# Fitting a nanobody to a PadR domain

How does a binder grip a surface where greasy, aromatic and charged side chains sit close together? It has to cover the nonpolar patches without stranding polar groups away from water. That is the problem at this site on a PadR N-terminal domain-containing transcription regulator from Halobacteriales.

Target: MAATDQKGNRIKDIEPAVDDGELTRFQWTILYLLAREDGCSEYGLGIKRALEAYYGEEVNHGRLYPNLDQLVEMGYVEKEQLDKRTNLYQLTDEGKDLLRADAARCKRIADGLGGER

Starting nanobody: QVQLQESGGGLVQPGGSLRLSCAASGFDPDTFAMSWVRQAPGEGREWVSDILLETDYTFYADSVKGRFTIARDNVKNTLYLLMDSLKSDDTAVYYCARLVTSDDDGDYIYVEHWGQGTQVTVSS

In silico complex, binder last:
Amino acid sequence: MAATDQKGNRIKDIEPAVDDGELTRFQWTILYLLAREDGCSEYGLGIKRALEAYYGEEVNHGRLYPNLDQLVEMGYVEKEQLDKRTNLYQLTDEGKDLLRADAARCKRIADGLGGER
Amino acid sequence: QVQLQESGGGLVQPGGSLRLSCAASGFDPDTFAMSWVRQAPGEGREWVSDILLETDYTFYADSVKGRFTIARDNVKNTLYLLMDSLKSDDTAVYYCARLVTSDDDGDYIYVEHWGQGTQVTVSS
């Protein structure tokens, strides 16, 4: 192992299983919004409208679809083409597990806030 | 090139109904959806509803869900908004719009075409 810090430890030894920058806040929000839909699925336009309601502003510059494609590539969302310009997006089991893990982590943190030793 | 003409507005009492129409001249193969938006005096535009042209699947703003219905007639090339259980908060000028996509990078480009709109007034 050539790259070490310390920092003396190999940097690679302690890499998290999930990269801290793996999902942007925008991508997390997409997953949360999908989880609220029937069957955890929605058309791209429906996701766009949900994001715009959430942020209170237009989602523009094609920001949505590249991020949906990244979530598909990561395995958290799957895309089904229904016709020429209409795709349906759905959380995968991995996407649901990611959300469950995040919720459990947030609950542990919140429980610690109210605790005394 | 595509022109949109809204009509059917008017004065109605709370709880009343109206049907708005949007006549579209010409067809644009890049249009994938049509929409209704509204603007109350002194406020910004508020999205109301969409319809996908390929599937007729619909979306509604929470403020109108269950009360408004978007529909279209492919033969007449006309978009409708059926409004029931109208409230004073629904008072606005209503505009229709068409939604188009760009082939360049898959970006969405909204092309809103509207005339003077059609006034809906719900008297309290």

All structures and outcomes here come from computation, not experiment. Residues are numbered sequentially along each chain, without an antibody numbering scheme. Mutations are always in the nanobody, and each variant is compared with the reference, the best design so far.

## L99F, D103S and Y108A

In CDR3, Leu99 rests on target Leu45, Asp103 grazes target Arg85, and Tyr108 lies against target Tyr65. Could these mutations weaken the interaction?

Result: Yes, predicted binding falls sharply. No reliable binding mode emerges. Losing the Tyr108 ring may matter, but its effect is not isolated.

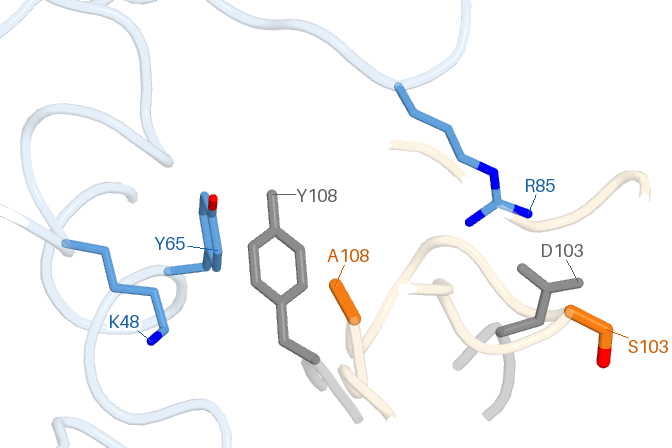
Y108A and D103S overlaid on the earlier pose near target Tyr65 and Arg85, with old side chains gray, new ones orange and target residues blue. The close-ups each come from a single predicted structure, whose polar contacts are dashed; the discussion ignores those that don't recur across predictions.

## E54S

Glu54 in CDR2 presses against target Asp83, bringing negative charges together. Does a serine variant bind less well?

Result: No, it is predicted to bind about as well, and the reference stays. Ser54 hydrogen-bonds to Asp83, and the backbone of binder Ile109 to target His61. The contacts don't explain the lack of gain.

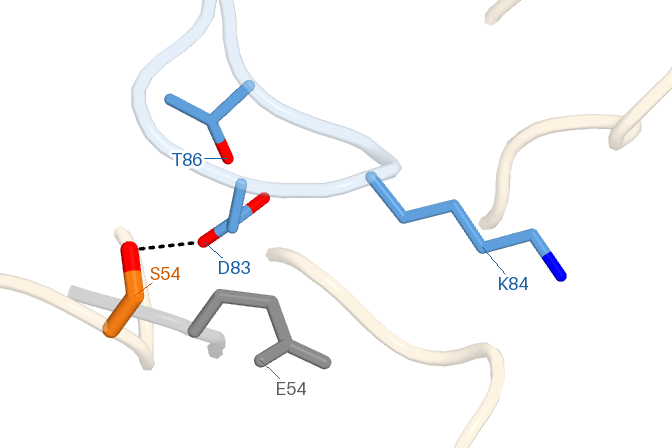
E54S beside target Asp83, Lys84 and Thr86.

## T55N, D103G and G106P

Thr55 in CDR2 has no lasting partner, while CDR3's Asp103 and Gly106 brush target Arg85 and Tyr65, respectively. Are these mutations likely to strengthen binding?

Result: Yes, predicted binding improves, and this becomes the reference. Asn55 hydrogen-bonds to target Tyr43, Pro106 settles against target Lys84 and Arg85, and binder Asp107 gains hydrogen bonds to target Asn87 and Tyr89. Proline may stiffen CDR3 into a useful shape, though no single mutation can take the credit.

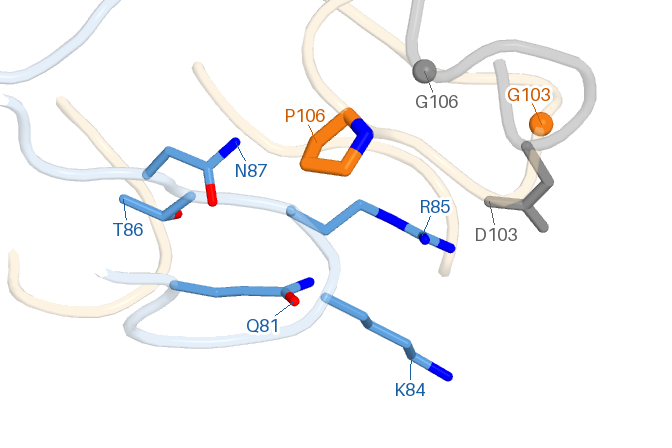
G106P and D103G near target Lys84, Arg85 and Asn87, with the old binder overlaid on the new pose.

## D50L, N55G and Y57W

In CDR2, Asp50 touches target Leu45 and forms a salt bridge with target Arg49. Asn55 hydrogen-bonds to target Tyr43, which binder Tyr57 leans on. Should these mutations be avoided?

Result: Yes, computed binding drops steeply. No dependable complex appears, plausibly because leucine cannot pair with arginine and glycine has no side chain to bond with.

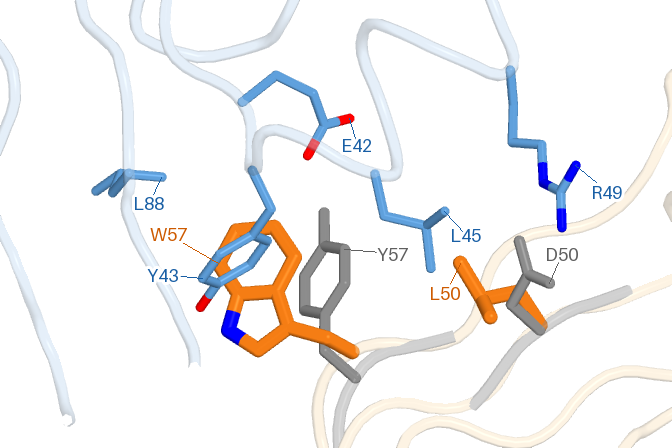
Y57W and D50L on the earlier pose, near target Tyr43, Leu45 and Arg49.

## P29Q, D30W and D50E

In CDR1, Pro29 skims target Arg85, which Asp30 holds through a salt bridge and a backbone hydrogen bond. Binder Asp50 pairs with target Arg49. Is the nanobody a worse binder after these mutations?

Result: Yes, it is predicted to be far worse. Its placement becomes uncertain. Tryptophan removes a charge, and glutamate may be too long for position 50; either could contribute.

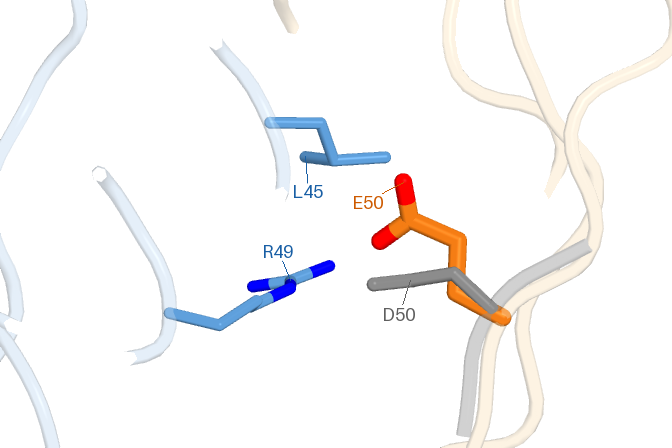
D50E on the earlier pose, near target Leu45 and Arg49.

## P29Q, L99Y and Y110L

Pro29 grazes target Arg85. In CDR3, Leu99 meets target Leu45, and Tyr110 lies against target Lys48 and His61. True or false: this variant no longer binds as well as the reference?

Result: True, it is expected to bind less well. Gln29 gains a backbone hydrogen bond to Arg85, and Tyr99 keeps Leu45 while bonding to target Arg49, but Leu110 retains only His61. Lost aromatic packing may outweigh the new bonds.

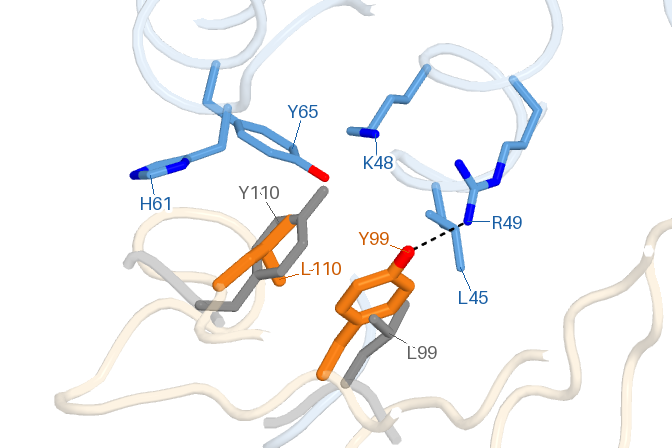
Y110L and L99Y near target Leu45, Lys48, Arg49 and His61.

## L52P, D107E and Y108T

Leu52 in CDR2 touches target Tyr43. Asp107 forms a salt bridge with target Lys79 and hydrogen-bonds to target Asn87 and Tyr89, while Tyr108 engages target His61, Tyr65 and Asp69. Could these mutations weaken the interaction?

Result: Yes, modelled binding is much weaker. No clear docking position remains. Proline may distort CDR2, while the other changes may disturb a closely fitted CDR3.

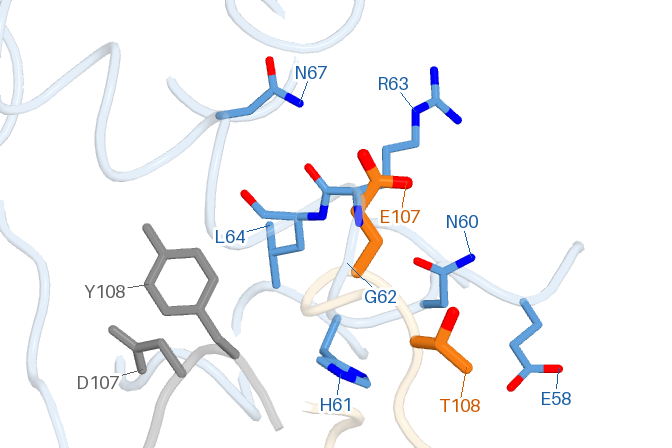
D107E and Y108T on the earlier pose, near target Asn60, His61 and Arg63.

## F32A

Phe32 in CDR1 sits against target Arg85. Does an alanine variant bind less well?

Result: No, it is predicted to bind better and becomes the reference. Ala32 still touches Arg85, and new backbone hydrogen bonds link binder Thr31 to Arg85 and binder Asp107 to target Tyr65. Tyr108 trades its backbone bond to target His61 for packing, and Tyr110 leaves target Lys48. Removing the ring may let the loops settle more comfortably.

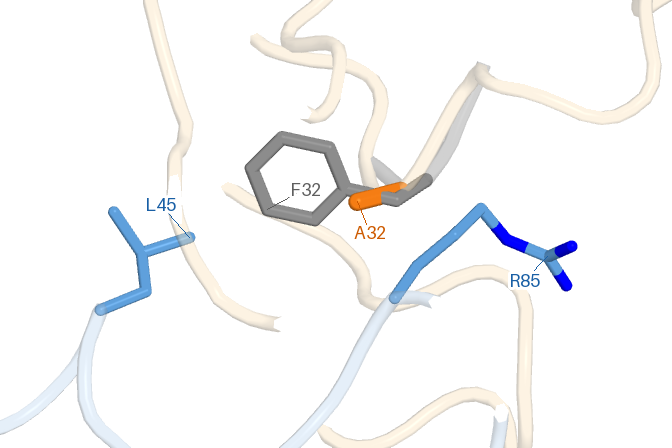
F32A with target Leu45 and Arg85.

## P29R, D30Y and Y57T

Pro29 now makes a backbone hydrogen bond to target Arg85, which Asp30 only brushes. Tyr57 rests on target Tyr43. Are these mutations likely to strengthen binding?

Result: No, predicted binding is far weaker. There is no trustworthy complex to inspect. Threonine gives up aromatic surface, and Arg29 may repel the target's positively charged loop.

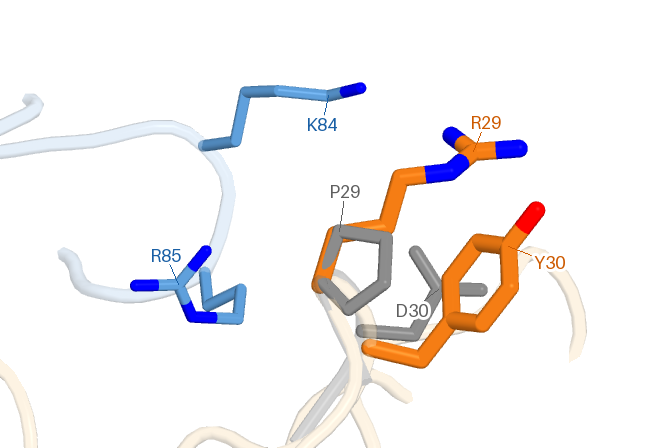
D30Y and P29R on the earlier pose, near target Lys84 and Arg85.

## E54S in a new background

Glu54 still sits against the like-charged target Asp83. Should serine be avoided here?

Result: No, it boosts predicted binding and joins the reference. Ser54 hydrogen-bonds to target Asp83 and Thr86, and binder Leu52 reaches target Leu45, although Pro29 loses its bond to target Arg85. Charge relief alone cannot explain this, since the same mutation was neutral earlier. The intervening changes may have brought Thr86 within reach.

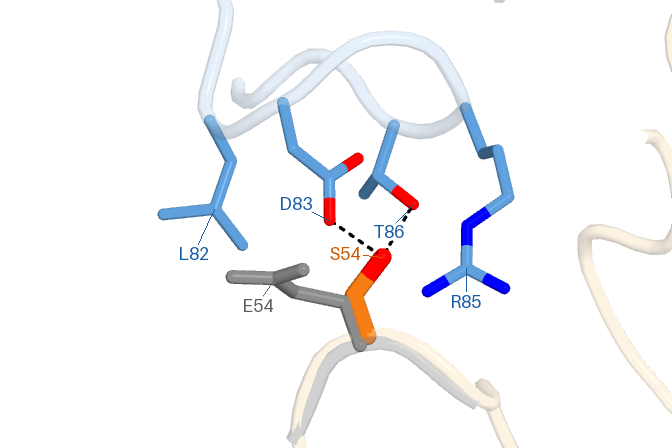
E54S with target Asp83, Arg85 and Thr86.

## P29D, D105H and V111Y

Pro29 lightly touches target Arg85, while CDR3's Asp105 and Val111 have no stable partners. Is the nanobody a worse binder after these mutations?

Result: No, computed binding is about the same, and the reference stays. Asp29 forms a salt bridge with target Lys84, Tyr111 hydrogen-bonds to target Arg49, and His105 remains unengaged. Losses may offset these gains: Leu99 leaves target Leu45, and Pro106 leaves target Thr86.

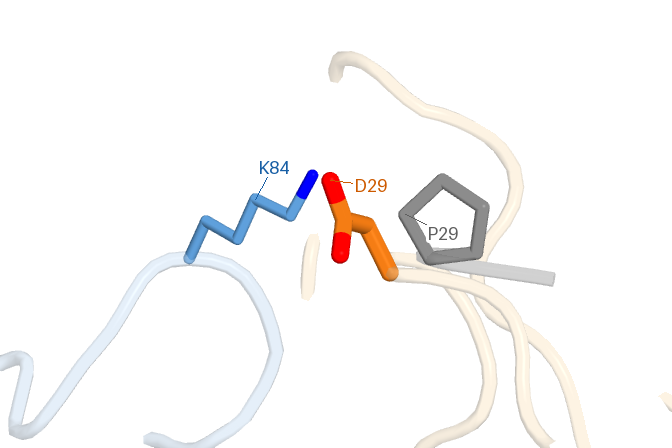
P29D beside target Lys84.

## L53D, P106Y and D107N

Leu53 in CDR2 grazes target Arg85. Pro106 nestles along target Lys84 to Asn87, and Asp107 bonds to target Tyr65, Asn87 and Tyr89. True or false: this variant no longer binds as well as the reference?

Result: True, predicted binding is much poorer. Asp53 gains a salt bridge with Arg85, but Tyr106 finds no lasting contact. Asn107 keeps the bonds to Asn87 and Tyr89 but loses the backbone bond to Tyr65. Losing proline's fit is one plausible cause.

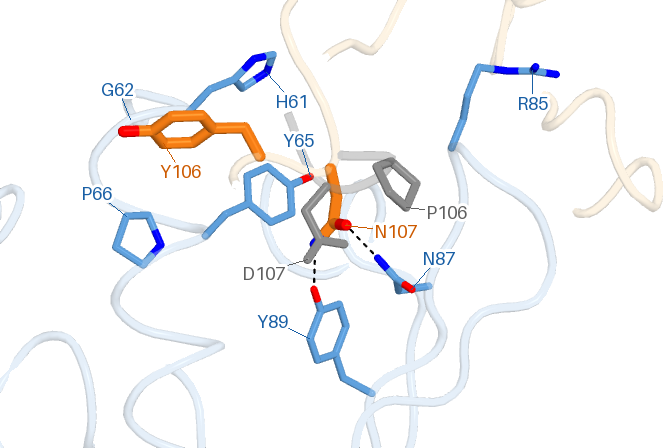
D107N and P106Y near target Tyr65, Arg85, Asn87 and Tyr89.

## P29D

Pro29 makes only glancing contact with target Arg85. Could aspartate alone weaken the interaction?

Result: Unlikely; predicted binding stays similar, and proline is kept. Asp29 again forms a salt bridge with target Lys84, perhaps only repaying the cost of pulling the charges from water.

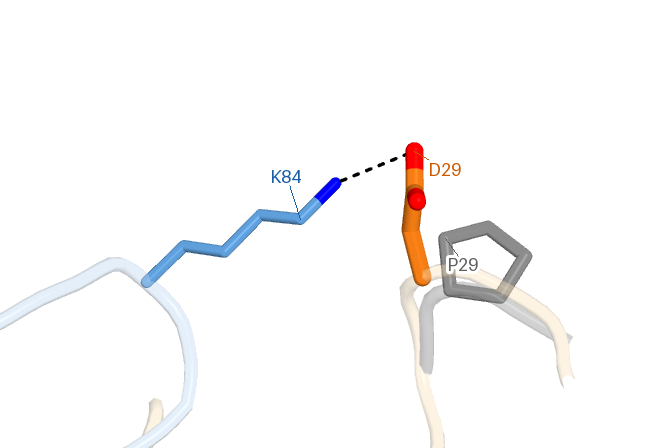
P29D alone, beside target Lys84.

## T31A, L53K and Y108I

Thr31 in CDR1 makes a backbone hydrogen bond to target Arg85, which Leu53 skims. Tyr108 spans target His61 and Tyr65. Does this variant bind less well?

Result: Yes, far less well in the prediction. Ala31 loses the bond, Lys53 has no regular partner, and Ile108 touches only His61. Binder Pro29 and Asp30 pick up Arg85, apparently without compensating. The missing tyrosine ring is again a suspect.

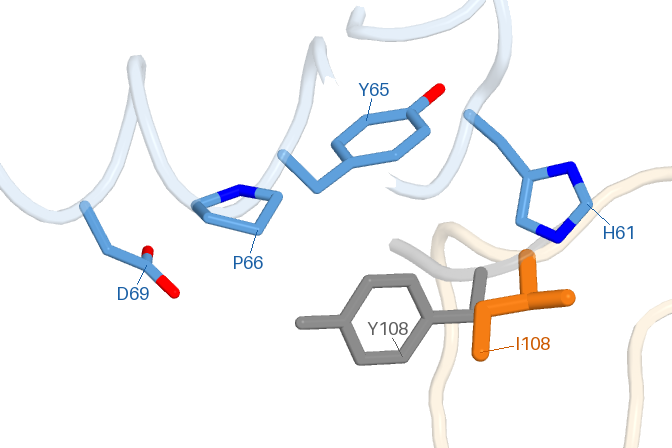
Y108I near target His61 and Tyr65.

## S54N

Ser54 hydrogen-bonds to target Asp83 and Thr86. Is asparagine likely to strengthen binding?

Result: No, modelled binding weakens greatly. The nanobody has no well-defined placement. An amide may not reproduce the hydroxyl's bonding geometry, but size alone is no explanation, because the longer glutamate was tolerated.

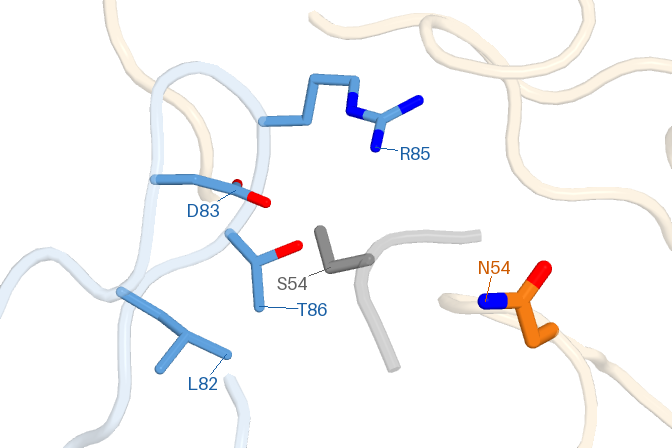
S54N on the earlier pose, near target Asp83 and Thr86.

## L53W, N55W and T101Q

Leu53 brushes target Arg85, CDR3's Thr101 rests on it, and Asn55 bonds to target Tyr43. Should these mutations be avoided?

Result: Yes, predicted binding drops a long way. Trp53 makes no persistent contact, and Trp55 abandons Tyr43 for target Leu82, Asp83 and Thr86. Gln101 bonds to the backbone of target Lys84, and binder Ile109 replaces Leu99 against target Leu45. Thr31 loses its bond to Arg85, and Ser54 its bond to Thr86, suggesting that the added bulk displaces useful contacts.

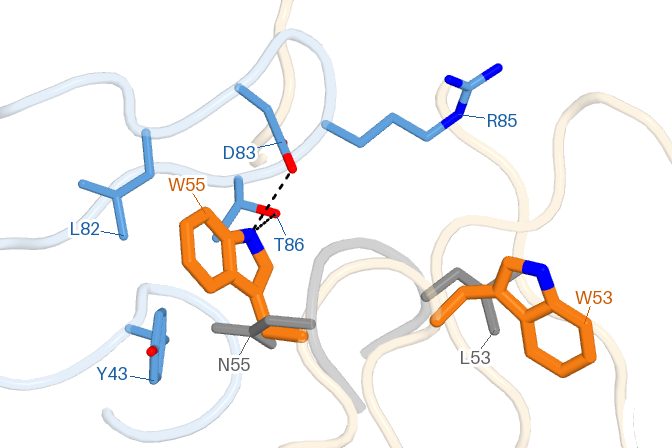
N55W and L53W near target Tyr43, Leu82, Asp83 and Arg85.

## N55D

Asn55 hydrogen-bonds to target Tyr43. Is the nanobody a worse binder with the similarly shaped aspartate?

Result: Yes, it is predicted to bind worse. A hydrogen bond to Tyr43 survives, so the contacts don't explain the decline. The added charge may be costly to bury.

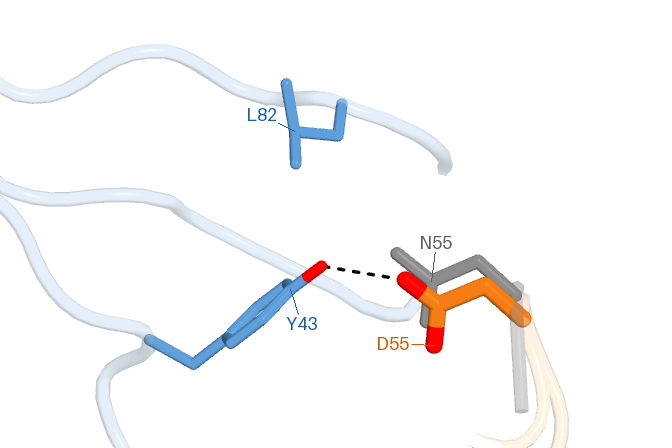
N55D with target Tyr43 and Leu82.

## What this target wants

The best design carries F32A, E54S, T55N, D103G and G106P. It is predicted to bind far better than the start, with a confidently modelled interface.

Final nanobody: QVQLQESGGGLVQPGGSLRLSCAASGFDPDTAAMSWVRQAPGEGREWVSDILLSNDYTFYADSVKGRFTIARDNVKNTLYLLMDSLKSDDTAVYYCARLVTSGDDPDYIYVEHWGQGTQVTVSS

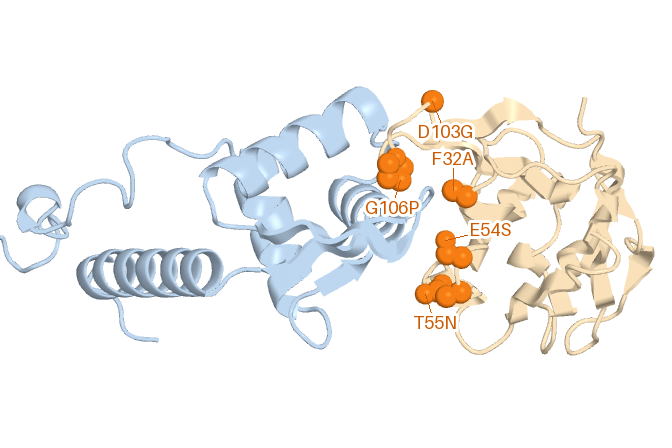
The final complex, with the target pale blue, the binder pale orange and side chains that differ from the start as orange spheres.

The predictions favor nonpolar and aromatic cover for target Tyr43 and Leu45, supplied by binder Leu52, Tyr57, Phe59 and Leu99. Alongside, framework Trp47 and acidic Asp50 meet target Arg49. In CDR2's polar positions, single mutations support serine at 54, facing target Asp83 and Thr86, and neutral asparagine over aspartate at 55.

Around target Arg85, they favor a small alanine at binder position 32, with Thr31, Thr101 and Pro106 fitted against the loop. Binder Asp107 bonds to target Asn87 and Tyr89, while Tyr108 and Tyr110 provide rings for the target's His61 and Tyr65 patch. These CDR3 preferences are less certain, since they come from combined mutations.

The predictions argue against asparagine at 54 and, more tentatively, against stripping interface tyrosines, replacing Asp50 or Pro106, or crowding CDR2 with tryptophans. An extra salt bridge or hydrogen bond does not by itself promise better predicted binding.